# Mutating an antibody Fv against a BrnT family toxin

Target, a bacterial BrnT family toxin: MNGSRQLHFEWDAGKALSNVHKHGVAFTLAASVFRDPRIQTMFDEDHSNGEERWIASGLAANGMLLVVVYTWTEVDPINVNVRIISARKATAAEEDAYEDSL

Starting Fv, numbered sequentially along each chain: VH: QVQLVESGGGVVRPGRSLRLSCAASGFTVRSYRMNWVRQAPGKGLEWVAYIQRKKNKTYYRDSVKGRFTISRDDSKNTLYLQMNSLRTEDTAVYYCAREGLLKYDSSGNFVYDFVWGLGTTVTVSS VL: DIVMTQSPLSLSVTPGEPASISCRSSQSRLNPIGDDVVDWYLQKPGHSPQLLIYLTSSRASGVPDRFSGSGSGTEYTLKISRVEAEDVGVYYCMQLQKVPLTFGQGTKLEIK

Computed backbone of the complex, before any changes:
Amino acid sequence: MNGSRQLHFEWDAGKALSNVHKHGVAFTLAASVFRDPRIQTMFDEDHSNGEERWIASGLAANGMLLVVVYTWTEVDPINVNVRIISARKATAAEEDAYEDSL
Amino acid sequence: QVQLVESGGGVVRPGRSLRLSCAASGFTVRSYRMNWVRQAPGKGLEWVAYIQRKKNKTYYRDSVKGRFTISRDDSKNTLYLQMNSLRTEDTAVYYCAREGLLKYDSSGNFVYDFVWGLGTTVTVSS
Amino acid sequence: DIVMTQSPLSLSVTPGEPASISCRSSQSRLNPIGDDVVDWYLQKPGHSPQLLIYLTSSRASGVPDRFSGSGSGTEYTLKISRVEAEDVGVYYCMQLQKVPLTFGQGTKLEIK
Repeated sequence: MNGSRQLHFEWDAGKALSNVHKHGVAFTLAASVFRDPRIQTMFDEDHSNGEERWIASGLAANGMLLVVVYTWTEVDPINVNVRIISARKATAAEEDAYEDSL
Repeated sequence: QVQLVESGGGVVRPGRSLRLSCAASGFTVRSYRMNWVRQAPGKGLEWVAYIQRKKNKTYYRDSVKGRFTISRDDSKNTLYLQMNSLRTEDTAVYYCAREGLLKYDSSGNFVYDFVWGLGTTVTVSS
Repeated sequence: DIVMTQSPLSLSVTPGEPASISCRSSQSRLNPIGDDVVDWYLQKPGHSPQLLIYLTSSRASGVPDRFSGSGSGTEYTLKISRVEAEDVGVYYCMQLQKVPLTFGQGTKLEIK
């Protein structure tokens, strides 16, 4: 099943508010990164509390390159829950890595 | 309204240079990955180069690398293609193109657009 | 380089009838989250190209619903359910994930 998957975004409201305070990035904006056709993902080796995390880098709807920490849960063959944990602007080095992965 | 208008095309002999300009309105050139794409007479589309958003890092197709330079001037909101050592196979219409981003429209819907300029013709002949 | 191969290269269609254009990629167009990333463009006679379909199956703004895209992995299809006179032009598939960015050869659509 390609291109037909539905991503359902969720997050803790307190973390969303804290993320705006700390990083200036709303989680609604961070969710738009998952529509970047050039999105890059990697498994986050830094596991805590047994939680499996992923890191995405991609262009958000406002043109900003973001780094988004999230979890990926396939509910059924077409529905995926994406829980956003944190989001921030990419560093210059991360931006270079994103562009070089082309 | 988003618009891209190319200029600077013309007829030149092989080995000469031309500089193409692409004047942008309705958006900030620096905020997007900007491309040059060309189309030889009666042929298909061929990507030439792009410049990275916010930075001066550039990428080229192999056949133009070392001869062409893509750049932008943020103060003029304009993209350029400097074409040196022109060859007859460089004859084409050259389009400036803004690579799309998924954005919210005024109704709150996500939209994606990939915007093409009007094109400018370069003819390289002896 | 990723080669995009279109077929047919030319298509003559009676108005009101369907049309189908194939595009094969030399490498998978799946991105890391499982979306197939292929764009389709139409270049009408005397005009610049315009986006029709992005992400394999999403219609660009203002594109009629008679246009649809599908495919996965390396095989992609653009379909027009009922061809109209305004659909005349050259159709290109494109990949934009890997440098150099590459287009298919184009498929010229004409009305019989």

All structures and outcomes below were computed by a predictive model, and none was confirmed by experiment.

## 1. Heavy R33Y

Binding-wise, the heavy R33Y variant was predicted to be essentially unchanged. In CDR-H1, Arg33 had rested against target Arg38, placing two positive charges together. Tyrosine removed that pairing and hydrogen-bonded to target Glu99. Elsewhere, light Lys98 gained a hydrogen bond to the backbone of target Ser101, while heavy Tyr59 lost one to target Asp100. These changes may have cancelled out, and the starting design remained the running best.

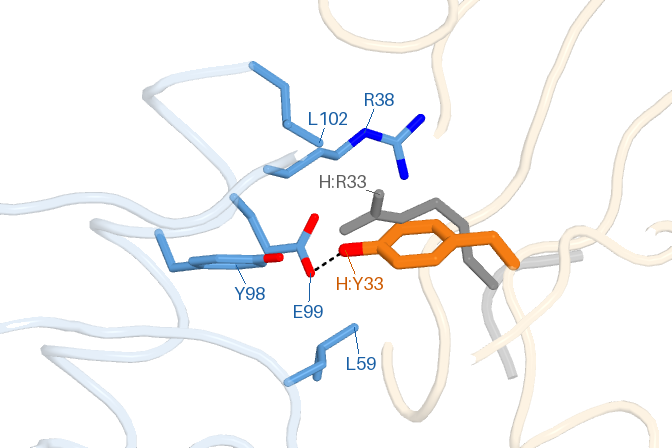
Heavy R33Y, with the old side chain gray, the new one orange, and target residues including Arg38 and Glu99 blue. These views use one predicted model apiece and draw its polar contacts as dashes; the description keeps to bonds found in a majority of the models.

## 2. Heavy L101Y

The computed outcome of heavy L101Y was a more stable complex. In CDR-H3, Leu101 had contacted target Leu59. Tyrosine kept that contact and also reached target Gly63, suggesting that a longer side chain covered this patch better. Heavy Lys103 gained contact with target Ala61 and heavy Gln52 bonded to the backbone of target Glu99, although heavy Lys55 lost its salt bridge to target Glu95. The mutation was carried forward.

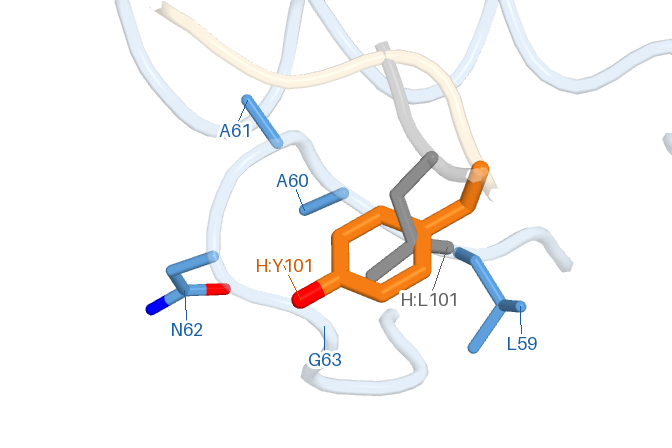
Heavy L101Y with target residues Leu59 through Gly63.

## 3. Light L55I

The light L55I variant probably bound about as strongly as the running best, according to the model. Both isomers lay against target Pro37 from CDR-L2, so this hydrophobic contact seemed tolerant of different branching. Heavy Gln52 lost its hydrogen bond to the backbone of target Glu99 at little apparent cost. Leucine was retained.

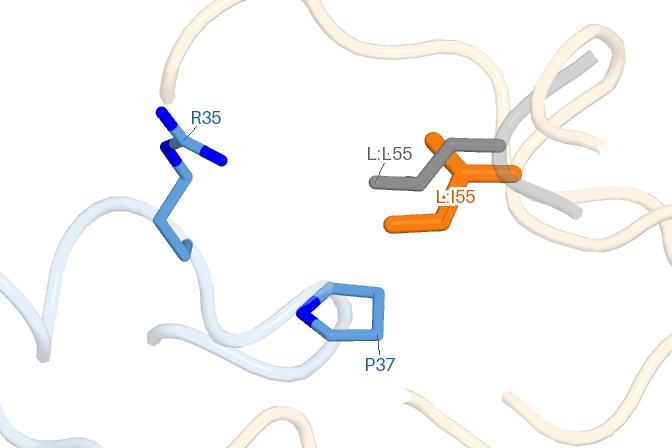
Light L55I with target Arg35 and Pro37.

## 4. Light V37I

The light V37I variant was predicted to show far weaker binding than the running best. Val37, in CDR-L1, had also sat against target Pro37. With isoleucine, the model could not place the antibody reliably, leaving no new contacts to interpret. The site may have been too tight for even one extra carbon. Valine stayed.

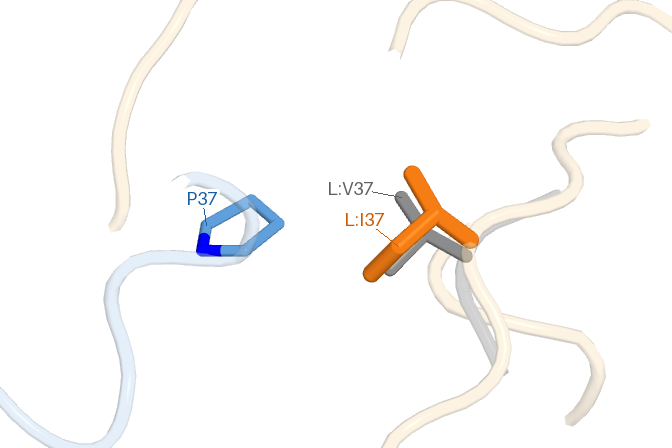
Light V37I with target Pro37.

## 5. Heavy S31N/light Q97L

Against the running best, heavy S31N/light Q97L was far stronger in modelled binding. Heavy position 31, in CDR-H1, made no consistent target contact as either serine or asparagine. In CDR-L3, light Gln97 had grazed target Leu102, and the more hydrophobic leucine only brushed that residue and target Pro37. These contacts did not explain so large a gain, and neither mutation was tested alone. Both were carried forward.

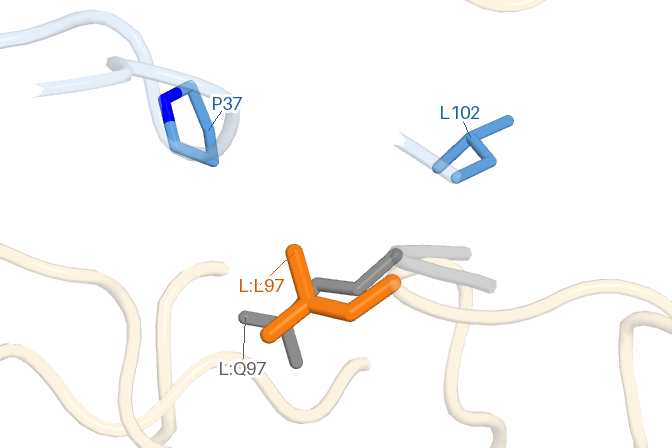
Light Q97L with target Pro37 and Leu102.

## 6. Heavy Y101L

The reversion heavy Y101L was tried, and binding dropped, per the model. In the running best, Tyr101 spanned target Leu59, Asn62 and Gly63, whereas leucine reached only Leu59. This supported the idea that tyrosine's reach toward the target loop was useful, and it was kept.

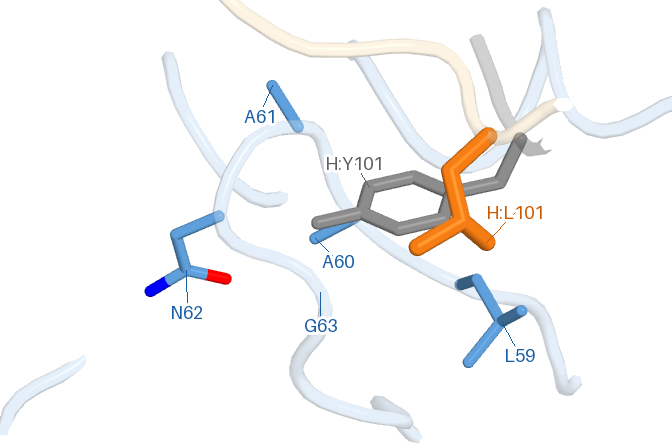
Heavy Y101L with target Leu59, Asn62 and Gly63.

## 7. Heavy Y101R

In predicted binding, the heavy Y101R variant was about level with the running best. Arginine only skimmed target Leu59 and Gly63, and heavy Lys103 lost contact with target Ala61. However, heavy Phe110 picked up that alanine, heavy Tyr59 met target Leu102, and heavy Gln52 hydrogen-bonded to target Asp100. Those gains may have offset the looser fit. An aromatic ring thus appeared dispensable, but tyrosine stayed.

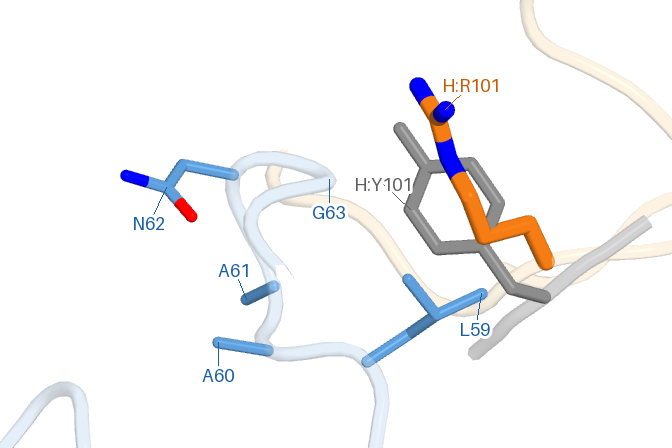
Heavy Y101R with target Leu59, Ala61 and Gly63.

## 8. Heavy Q52N/light V99K

The modelled outcome of heavy Q52N/light V99K was a destabilized complex. In CDR-H2, the shorter asparagine lost glutamine's hydrogen bond to the backbone of target Glu99. In CDR-L3, lysine kept valine's contact with target Leu102 and bonded to the backbones of target Glu99 and Leu102. Heavy Tyr50, however, lost contact with that leucine. The new bonds apparently did not repay the losses, though neither mutation could be singled out. Both were discarded.

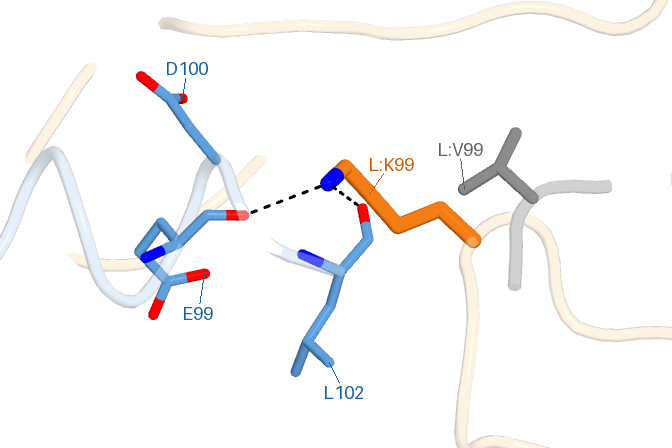
Light V99K with target Glu99, Asp100 and Leu102.

## 9. Light P32F/I33W

The light P32F/I33W variant probably bound far less strongly, by the model's estimate. In CDR-L1, Pro32 had contacted target Ile39 and Thr41, while Ile33 had nestled among target Phe34, Ile39 and Trp72. The variant had no dependable binding geometry. Two bulky aromatics may have overfilled this largely hydrophobic patch, and the pair was dropped.

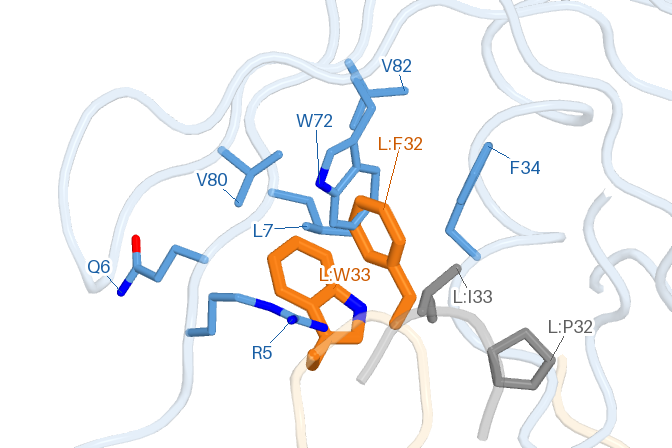
Light P32F/I33W laid onto the earlier design's pose, with target Arg5, Phe34 and Trp72.

## 10. Light P32Q/S58D

The light P32Q/S58D variant was predicted to show stronger binding than the running best. Glutamine gave up proline's contact with target Ile39, lay along target Gln40 and Thr41, and hydrogen-bonded to Gln40 and the Thr41 backbone. In CDR-L2, Ser58 had lacked a regular partner, whereas aspartate formed a salt bridge with target Arg35. Either set of polar contacts could have supplied the gain. Both mutations were carried forward.

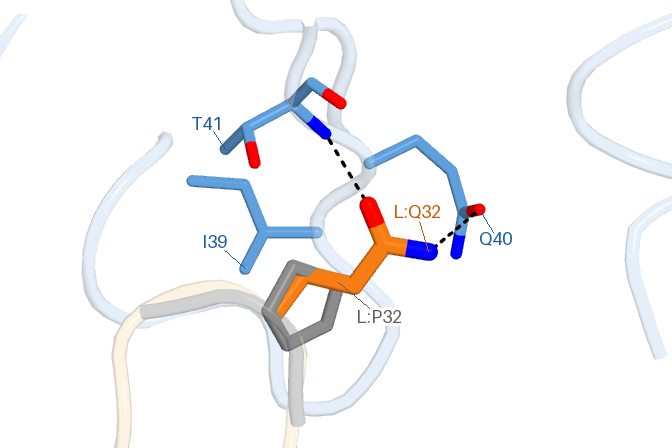
Light P32Q with target Ile39, Gln40 and Thr41.

## 11. Heavy R33H/light I33V

Binding-wise, the heavy R33H/light I33V variant was computed to be impaired. Heavy Arg33 by now formed a salt bridge with target Glu99; histidine replaced it with a hydrogen bond and lost contact with target Arg38. Light Val33 still touched target Phe34, Ile39 and Trp72, but target Arg5 lost both its hydrogen bond to this position's backbone and its salt bridge with light Asp35. Lost charge pairing on either chain could have been responsible. Neither mutation was kept.

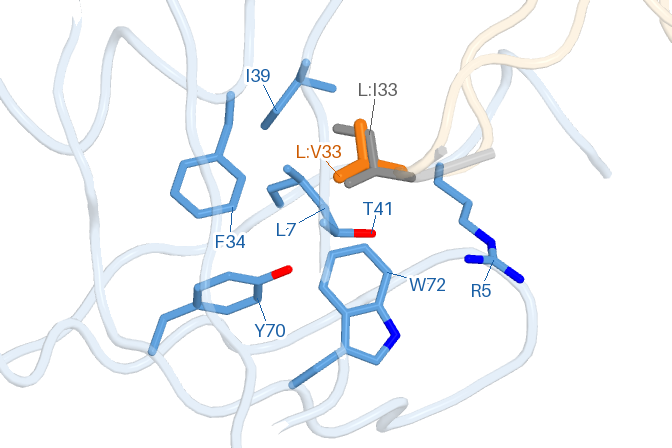
Light I33V with target Arg5, Phe34, Ile39 and Trp72.

## 12. Light V37W

The predicted outcome of light V37W was a much less stable complex. Tryptophan still contacted target Pro37, and light Asn31 now leaned on it too. However, heavy Tyr50 lost target Leu102, and heavy Tyr101 lost target Leu59. Together with the isoleucine result, this suggested that extra bulk here disturbed the seating of the whole antibody. Valine was retained.

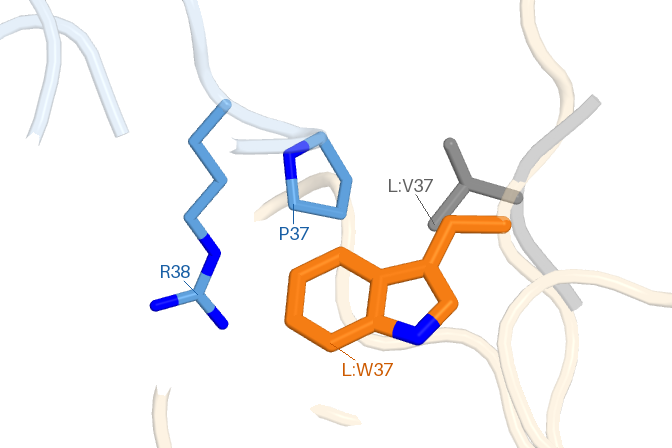
Light V37W with target Pro37 and Arg38.

## 13. Light Q32P/V99R

Compared with the running best, light Q32P/V99R was weaker in computed binding. Proline regained target Ile39 but forfeited glutamine's hydrogen bonds to target Gln40 and Thr41. Arginine, like valine, contacted target Leu102, yet heavy Tyr50 lost that residue, as it had in the variant containing light V99K. Either loss might have mattered, and the running best stood.

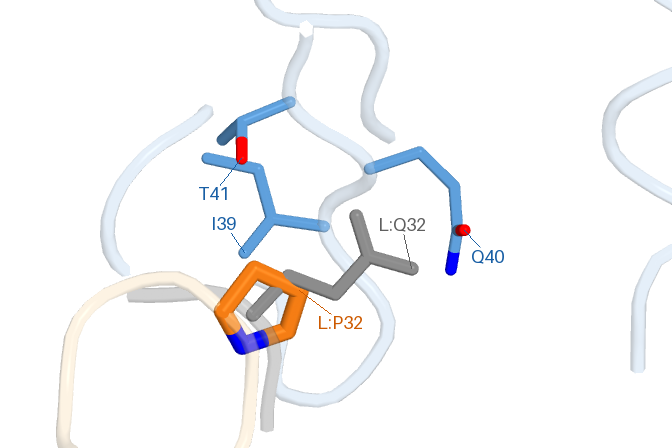
Light Q32P with target Ile39, Gln40 and Thr41.

## 14. Light N31Y/L96F

Light N31Y/L96F was tried, and modelled binding fell sharply. Asn31 in CDR-L1 had hydrogen-bonded to the backbone of target Pro37. Leu96 in CDR-L3 had pressed against target Arg38 and bonded to it through its own backbone. No trustworthy arrangement emerged for the variant, perhaps because one or both rings crowded this target loop. The pair was discarded.

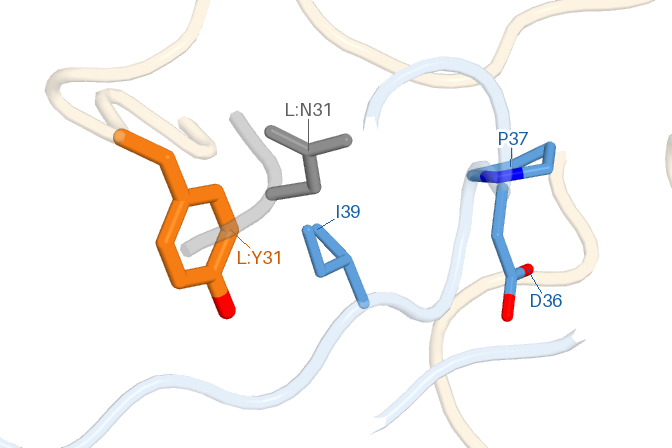
Light N31Y laid onto the earlier design's pose, with target Asp36, Pro37 and Ile39.

## 15. Light G34P

The light G34P variant probably bound less strongly, according to the prediction. Gly34 in CDR-L1 had scarcely reached target Arg5, whereas proline lay against target Arg5 and Leu7. The antibody shifted, gaining some contacts but separating heavy Arg33, Tyr50 and Tyr101 from target Arg38, Leu102 and Leu59, respectively. Replacing flexible glycine with rigid proline may have reshaped the loop at the wider interface's expense. Glycine was kept.

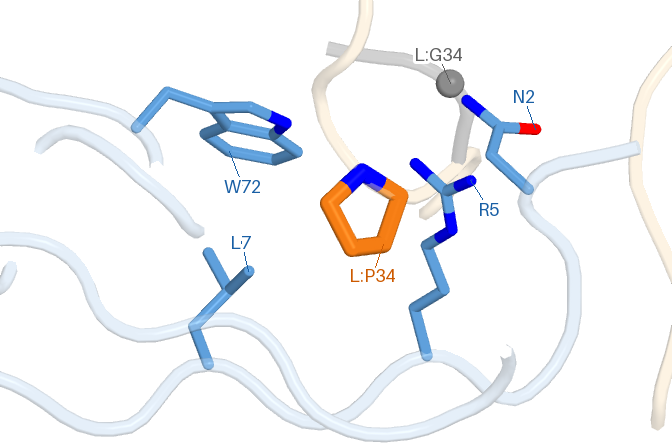
Light G34P with target Arg5, Leu7 and Trp72.

## The final design and what the predictions favored

Variant 10 was the overall best, with far better predicted binding than the start. It carried heavy S31N/L101Y and light P32Q/S58D/Q97L.

Final Fv: VH: QVQLVESGGGVVRPGRSLRLSCAASGFTVRNYRMNWVRQAPGKGLEWVAYIQRKKNKTYYRDSVKGRFTISRDDSKNTLYLQMNSLRTEDTAVYYCAREGYLKYDSSGNFVYDFVWGLGTTVTVSS VL: DIVMTQSPLSLSVTPGEPASISCRSSQSRLNQIGDDVVDWYLQKPGHSPQLLIYLTSDRASGVPDRFSGSGSGTEYTLKISRVEAEDVGVYYCMQLLKVPLTFGQGTKLEIK

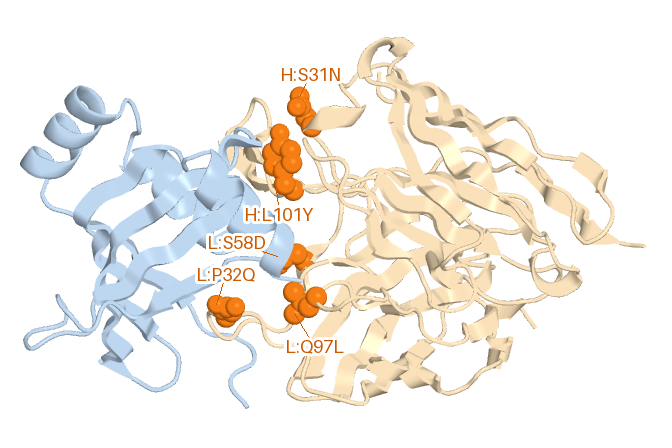
The final complex, with the target pale blue, the binder pale orange, and side chains that differ from the start as orange spheres.

On the heavy chain, the predictions favored a design with basic CDR-H2 residues (Arg53, Lys54, Lys55 and Lys57) facing the target's acidic Glu95, Asp96, Glu99 and Asp100, although those basic residues were never varied. Heavy position 101 did better with a long side chain, tyrosine or arginine, than with leucine near target Leu59. Acidic binder residues met the target's arginines: heavy Glu99 paired with Arg38, light Asp35 with Arg5, and light Asp58 with Arg35.

On the light chain, the preferred fit around target Pro37 and Arg38 used modest side chains: Asn31, Val37, Leu96, and leucine or isoleucine at 55. Light Ile33 covered the hydrophobic patch at target Phe34, Ile39 and Trp72, while polar light Gln32 bonded to the neighboring strand. Heavy S31N/light Q97L was strongly favored as a pair, for unclear reasons.

The predictions disfavored enlarging light Val37, introducing aromatic pairs at light 32/33 or 31/96, and putting proline at light 34. Variants with a shortened heavy 52 or a basic light 99 also fared worse, as did heavy R33H/light I33V, though none of those mutations was isolated. Added local contact tended not to pay when heavy Tyr50 lost its hold on target Leu102.